# Fitting a helical minibinder to a DUF3870 protein

The surface covered by this binder spanned strands, loops and short stretches of helix on a DUF3870 domain-containing protein from Bacillota. It mixed nonpolar side chains with many charged ones, mostly acidic. An 83-residue minibinder met it with two helices.

Target sequence: MKTLIVAGHARLPGGMAAKSLYETITITAEVDRKYGVIIEASCTLATEHARTYFSSLLKGYSLQDGLEEPLEEIRTRYLGKAGNALESALKDLYKQYQQVNS

Starting binder: SNDEKEEEALKIAAYKKAFNHLKARKEIADFLDKVGDNPSEKDAEKNMELHEKAVKKYNIYMKLAKEAGVDVREIYKEYMASQ

The binder's first helix ran past target Ile39 and Val37 toward the loop around Gly60, while its second reached target Lys34 and Tyr35. At each step, a script applied several swaps to the best design so far, and the variant was compared with that design. Swaps always refer to binder residues. Nothing was measured: every structure and outcome here came from computer prediction.

## Step 1: Glu6→Gln, Lys16→Glu, Asn20→Ser, Lys63→Val

Predicted affinity fell sharply. Lys16 had rested against target Gly60 and Tyr61, and Asn20 had hydrogen-bonded to target Glu69. Adding an acid near this acidic region may have outweighed removing one beside target Asp32, but the variant had no reliable pose to inspect.

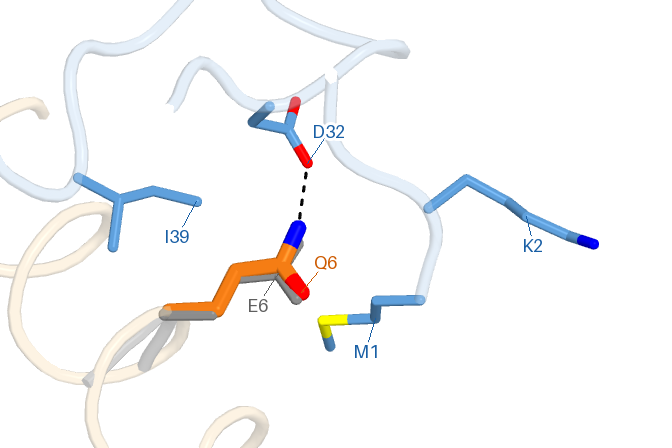
Glu6→Gln near target Asp32 and Ile39, with the old side chain gray, the new one orange and target residues blue. Here and below, any dashes link polar atoms that lie close in one sampled model; the description keeps to bonds found in a majority of the models.

## Step 2: Glu6→Asp, Lys17→Ala

This pair was expected to hurt binding. Asp6 kept a negative charge where Glu6 had faced target Asp32, with less chain to lay against target Ile39. Alanine could not reproduce Lys17's salt bridge to target Asp65. The model found no convincing placement.

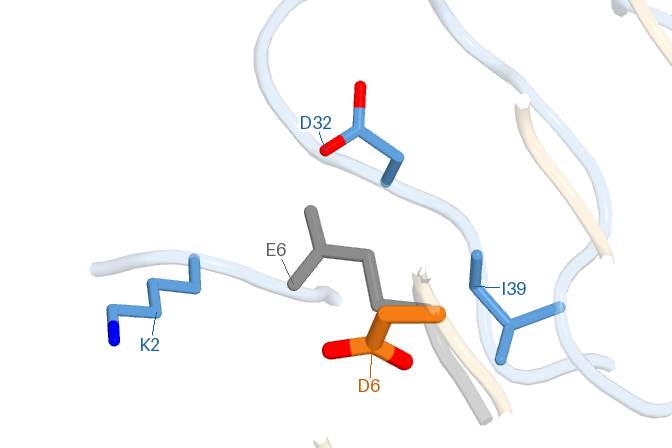
Glu6→Asp with target Lys2, Asp32 and Ile39.

## Step 3: Ala9→Leu, Lys17→Glu, Leu64→Tyr

The variant badly underperformed in silico, and its position was uncertain. Ala9 had sat against target Ile39 and Leu64 against target Tyr35, so larger replacements may have been crowded. Glu17 also put an acid where lysine had paired with target Asp65.

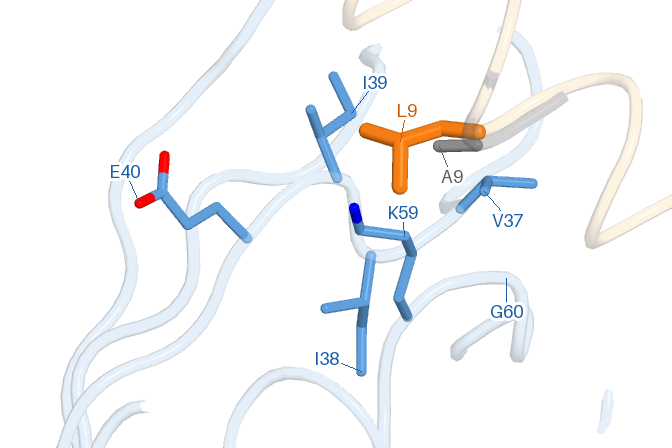
Ala9→Leu near target Val37, Ile39 and Lys59, overlaid on the earlier design's pose.

## Step 4: Lys63→Ala, Glu67→Asp

These swaps were predicted to boost binding, and both were carried forward. Lys63 had only grazed target Tyr35, whereas Ala63 settled against it and made a backbone hydrogen bond. Asp67 preserved the salt bridge to target Lys34 and the hydrogen bond and packing with Tyr35. Shorter side chains may have let the second helix sit closer.

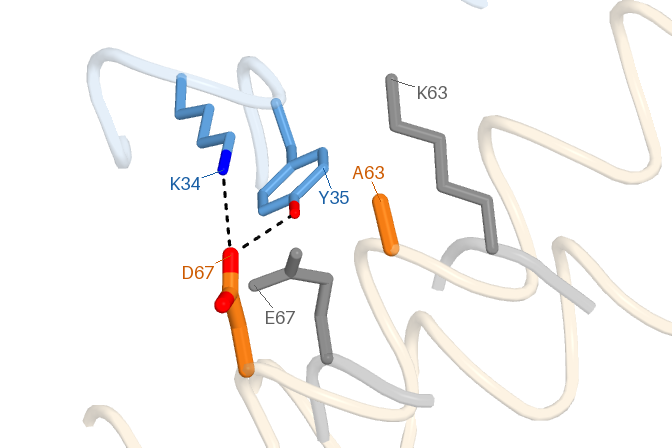
Glu67→Asp and Lys63→Ala beside target Lys34 and Tyr35.

## Step 5: Lys5→Gln, Ala13→Val, Asn20→Glu, Ile60→Val

A large drop in predicted affinity followed, with no dependable pose. Gln5 lacked the charge that had paired Lys5 with target Glu40. Glu20 introduced an acid where Asn20 had been hydrogen-bonding to target Asp65, and Val13 added bulk by target Val37 and Gly60. Any of these could have contributed.

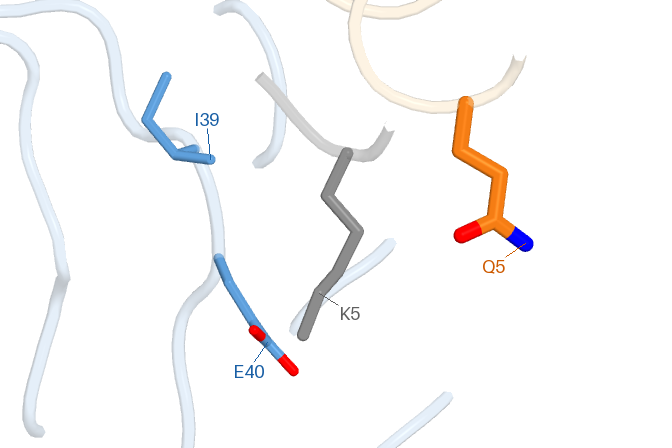
Lys5→Gln by target Ile39 and Glu40, superimposed on the earlier design's pose.

## Step 6: Ile12→Tyr, Asp67→Tyr

The two tyrosines were expected to reduce affinity greatly. Ile12 had lain against target Lys59 and Gly60, where a ring might have fitted poorly. Tyr67 gave up the charge that paired with target Lys34. Without a trustworthy pose, the cause stayed open.

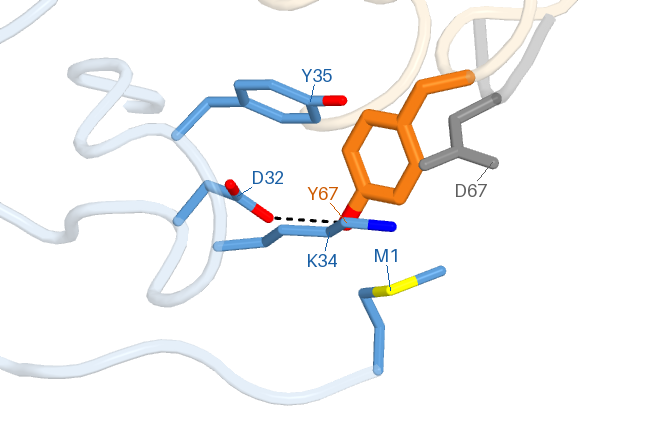
Asp67→Tyr with target Met1, Asp32, Lys34 and Tyr35.

## Step 7: Lys16→Tyr, Asp67→Leu

Binding was predicted to diminish steeply. A rigid ring replaced the flexible lysine along target Gly60 and Tyr61, and leucine could not supply Asp67's polar links to target Lys34 and Tyr35. The binder could not be placed with confidence.

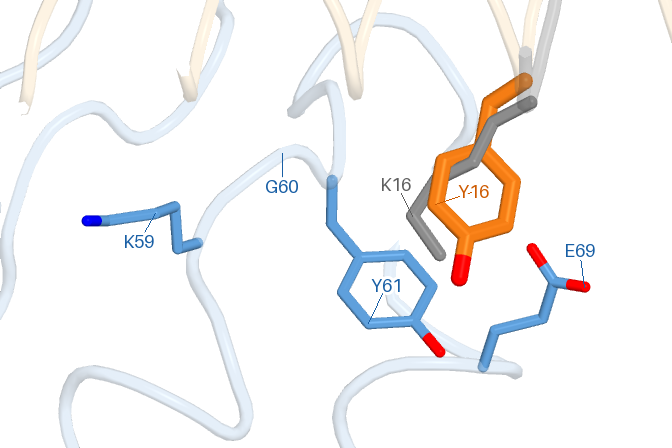
Lys16→Tyr near target Lys59, Gly60 and Tyr61, shown on the earlier design's pose.

## Step 8: Ala9→Leu, Lys17→Phe

This combination was expected to hurt considerably, and its placement was unresolved. Phe17 could not form a salt bridge with target Asp65, and Ala9 had been nestled against target Ile39 and Lys59. Leu9 had now appeared in two heavy losses, suggesting limited room there.

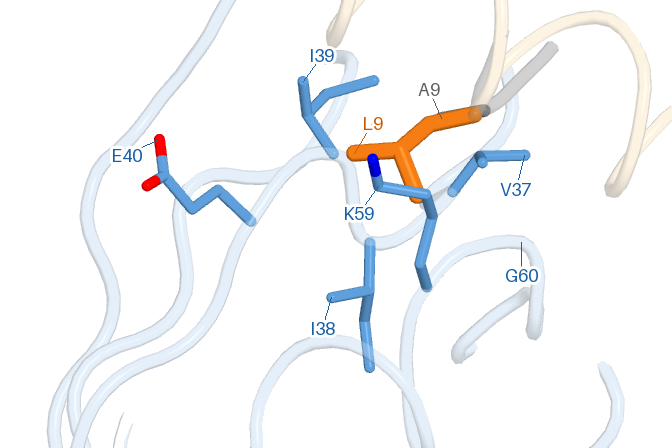
Ala9→Leu near target Ile39, Lys59 and Gly60, laid over the earlier design's pose.

## Step 9: Lys5→Arg, Glu6→Ile, Lys17→Leu

The trio outperformed the best design so far in silico and was kept. Arg5 held the salt bridge to target Glu40 and reached target Glu30 too, as its broad, positively charged tip allowed. Ile6 removed the like-charge pairing with target Asp32 and lay against target Thr3 and Ile39.

Leu17 traded its predecessor's salt bridge for simple contact with target Asp65, while binder Lys57 picked up a salt bridge to that residue. Position 17 therefore did not strictly need a charge, though no single swap could be credited.

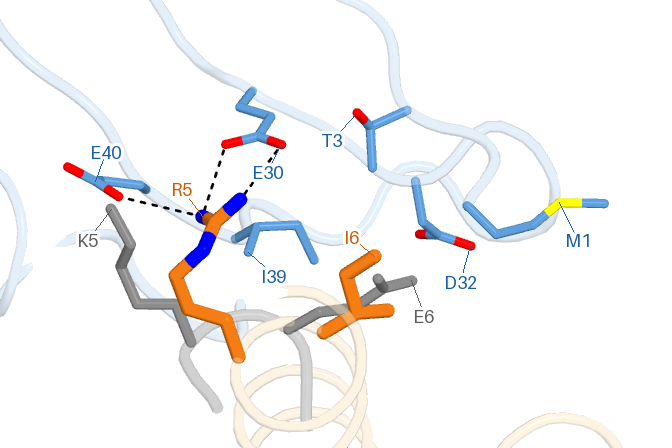
Lys5→Arg and Glu6→Ile with target Thr3, Glu30, Asp32, Ile39 and Glu40.

## Step 10: Asp3→Ile, Lys16→Asp, Ile60→Tyr, Leu64→Trp

Predicted affinity plunged, and no credible pose emerged. Asp16 reversed the charge beside target Gly60 and Tyr61. Large rings also replaced Ile60, which had touched target Gln64, and Leu64, which had touched target Tyr35. Charge mismatch and crowding were both plausible.

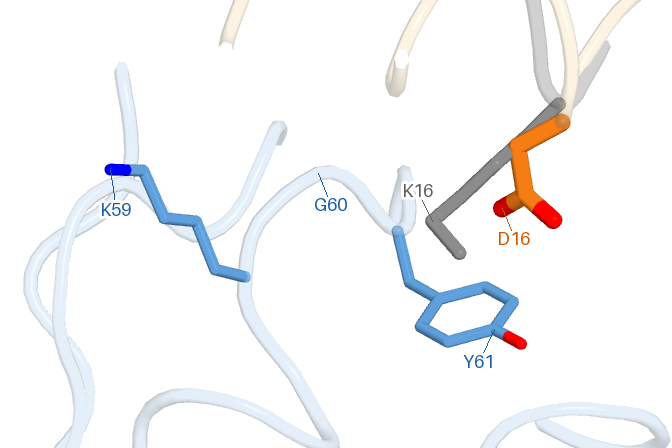
Lys16→Asp by target Lys59, Gly60 and Tyr61, overlaid on the earlier design's pose.

## Step 11: Leu10→Met, Ala13→Tyr, Asp67→Tyr

These changes were expected to reduce affinity. Met10 extended to target Met1 and Asp32, and Tyr13 gained contact with target Ser62 and a hydrogen bond to target Asp65. However, binder Leu17 and Asn20 lost their hold on Asp65, and Tyr67 left target Lys34 and Tyr35, merely brushing Met1. The new contacts apparently did not repay those lost.

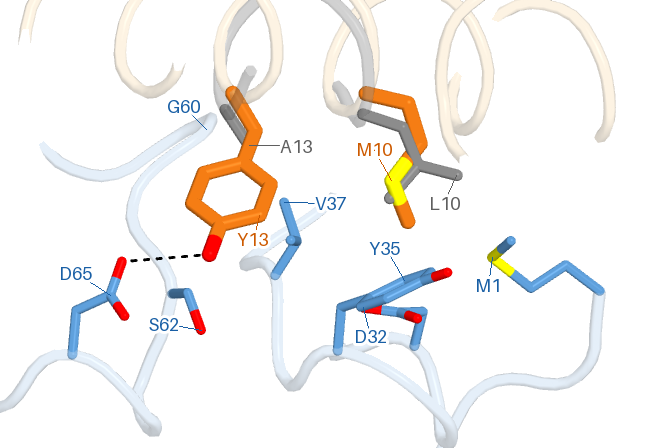
Ala13→Tyr and Leu10→Met with target Met1, Asp32, Val37, Gly60, Ser62 and Asp65.

## Step 12: Ala13→Gly, Ala68→Val

The pair was expected to enhance affinity and joined the best design so far. Gly13 lost contact with target Val37 and scarcely met target Gly60, while Val68 had no stable target partner. Yet binder Lys16 now hydrogen-bonded to the backbone of target Leu57 and Lys59. Removing a methyl group may have let the helix settle so that lysine's amine could reach those carbonyls, although an indirect effect of Val68 remained possible.

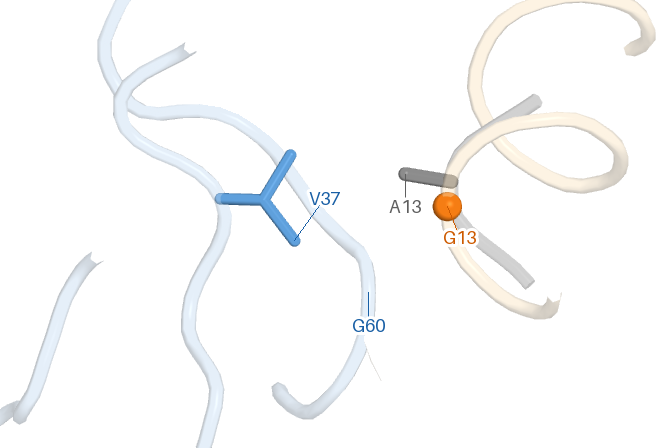
Ala13→Gly beside target Val37 and Gly60.

## Step 13: Asp3→Gln, Gly13→Asn, Lys16→Val, Lys53→His

In silico, the variant underperformed by a wide margin. The pose shifted, with Asn13 touching target Val37 and hydrogen-bonding to the backbone of target Gly60. Val16, lacking an amine, lost the backbone hydrogen bonds and kept only target Tyr61. Salt bridges from binder position 3 to target Lys2 and from position 53 to target Glu68 also vanished.

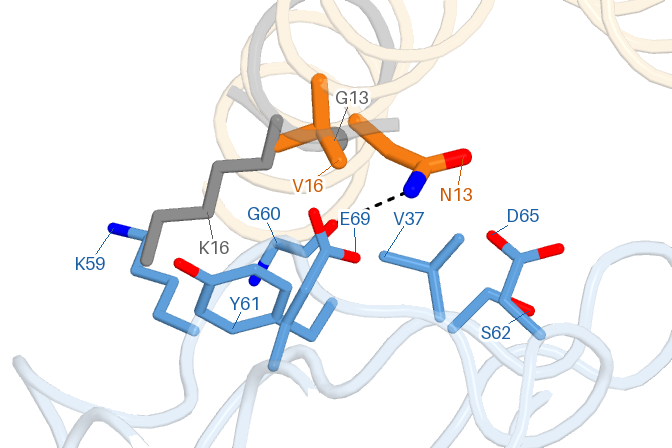
Lys16→Val and Gly13→Asn with target Val37, Lys59, Gly60 and Tyr61.

## Step 14: Asp3→Glu, Asn47→Gly, Ile60→Leu

Predicted affinity was essentially unchanged, and the swaps were not kept. Glu3 only skimmed target Lys2, losing the salt bridge, while Leu60 added target Asp65 to its contact with target Gln64. Position 47 made no lasting contact either way. Small effects may have cancelled.

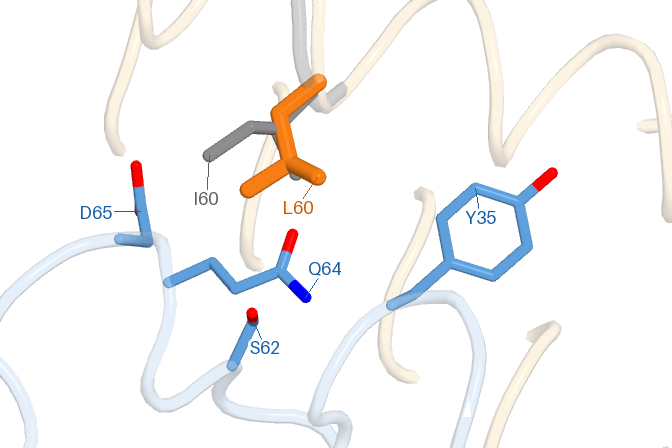
Ile60→Leu near target Ser62, Gln64 and Asp65.

## Step 15: Asp3→Phe, Lys16→Gln, Leu64→Met

This set was predicted to diminish binding severely. Met64 added contact with target Val37, but Phe3 lost target Lys2, and Gln16 retained only target Tyr61. Binder Asn20 and Lys23 also lost their polar links to the target's acidic patch. Even a long, polar side chain seemed unable to stand in for Lys16.

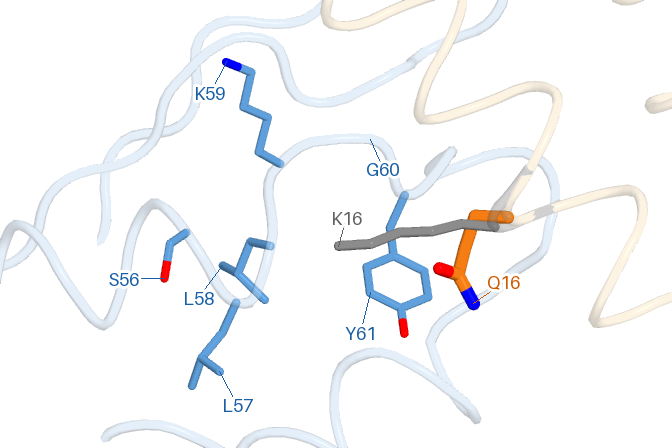
Lys16→Gln with target Leu57, Lys59, Gly60 and Tyr61.

## Step 16: Asp3→Glu, Ala18→Gly, Glu41→Asp, Asp67→Trp

Predicted affinity rose, and all four swaps were carried forward. Trp67 surrendered the salt bridge and hydrogen bond but spread against target Met1, Lys34 and Tyr35, while binder Leu10 gained target Met1 and Ile39. The other new residues had no steady target partners, and several polar links elsewhere lapsed.

Tryptophan's broad ring system was the likeliest source of the gain, though it was not tested alone. Tyrosine and leucine here had appeared only in losing variants, so hydrophobicity alone might not have sufficed.

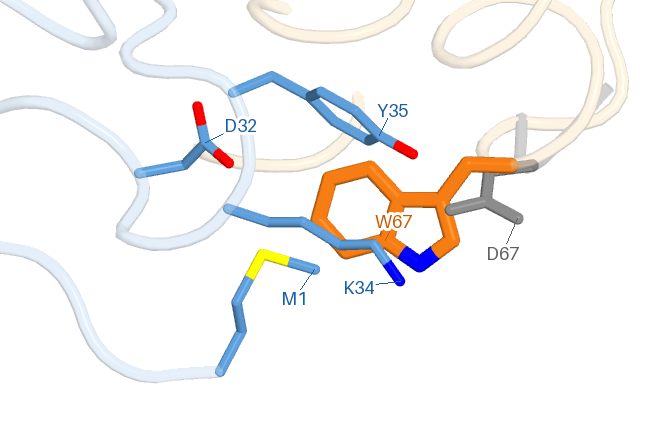
Asp67→Trp with target Met1, Asp32, Lys34 and Tyr35.

## Step 17: Arg5→Gln, Ile60→Lys, Ala63→Gly

The swaps were expected to hurt badly. Gln5 lost the salt bridges to target Glu30 and Glu40. Lys60 touched target Gln64 but no longer Asp65, and Gly63 exchanged packing against target Tyr35 for a backbone hydrogen bond. Binder Lys16 also lost its bonds to the target backbone, suggesting that the disturbance spread along the interface.

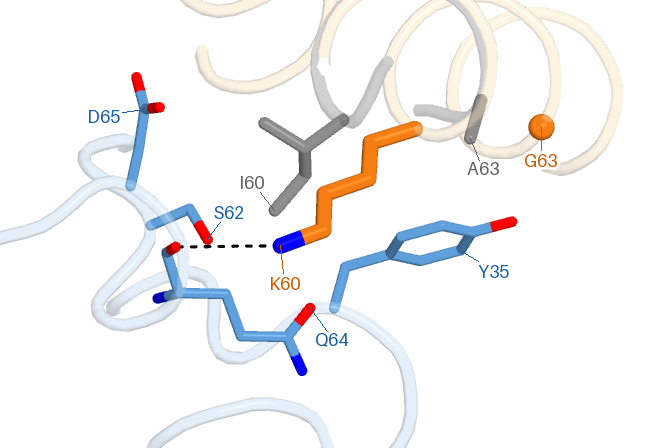
Ile60→Lys and Ala63→Gly with target Tyr35, Gln64 and Asp65.

## The final design

The best design overall came from step 16 and included the surviving swaps from steps 4, 9 and 12. It far outperformed the starting binder in silico, with a confidently modelled interface.

Final binder: SNEERIEEALKIGAYKLGFNHLKARKEIADFLDKVGDNPSDKDAEKNMELHEKAVKKYNIYMALAKWVGVDVREIYKEYMASQ

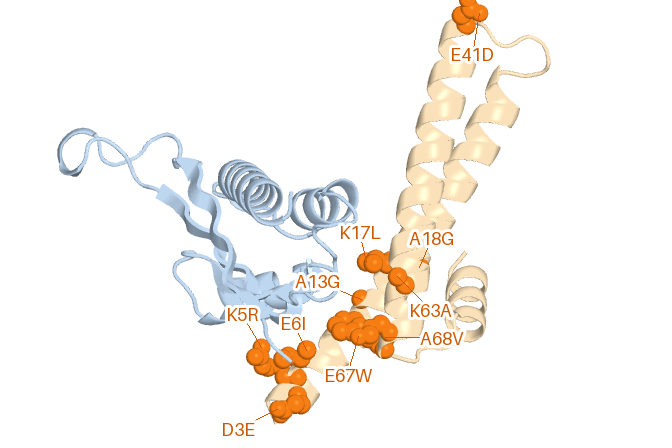
The final complex, with the target pale blue, the binder pale orange and side chains that differ from the start as orange spheres.

## What this target wants from a binder

Because swaps came in groups, each preference was an inference. On the first helix, the predictions favored Arg5 facing target Glu30 and Glu40, and nonpolar Ile6 and Leu10 over the patch around target Met1, Val37 and Ile39. They favored small residues at binder positions 9 and 13, with Leu17 against the target's loop. Lys16, reaching that loop's backbone, was the most consistent preference: every variant that replaced it suffered a large predicted loss.

On the second helix, the predictions favored Ala63 and the broad Trp67 around target Tyr35, with medium-sized nonpolar residues at 60 and 64. Binder Asn20, Lys53 and Lys57 supplied polar partners for target Asp65, Glu68 and Glu69.

The predictions argued against acids at binder positions 6, 16, 17 and 20, against losing the positive charge at 5 or 16, and against added bulk at 9, 12, 13 or 64.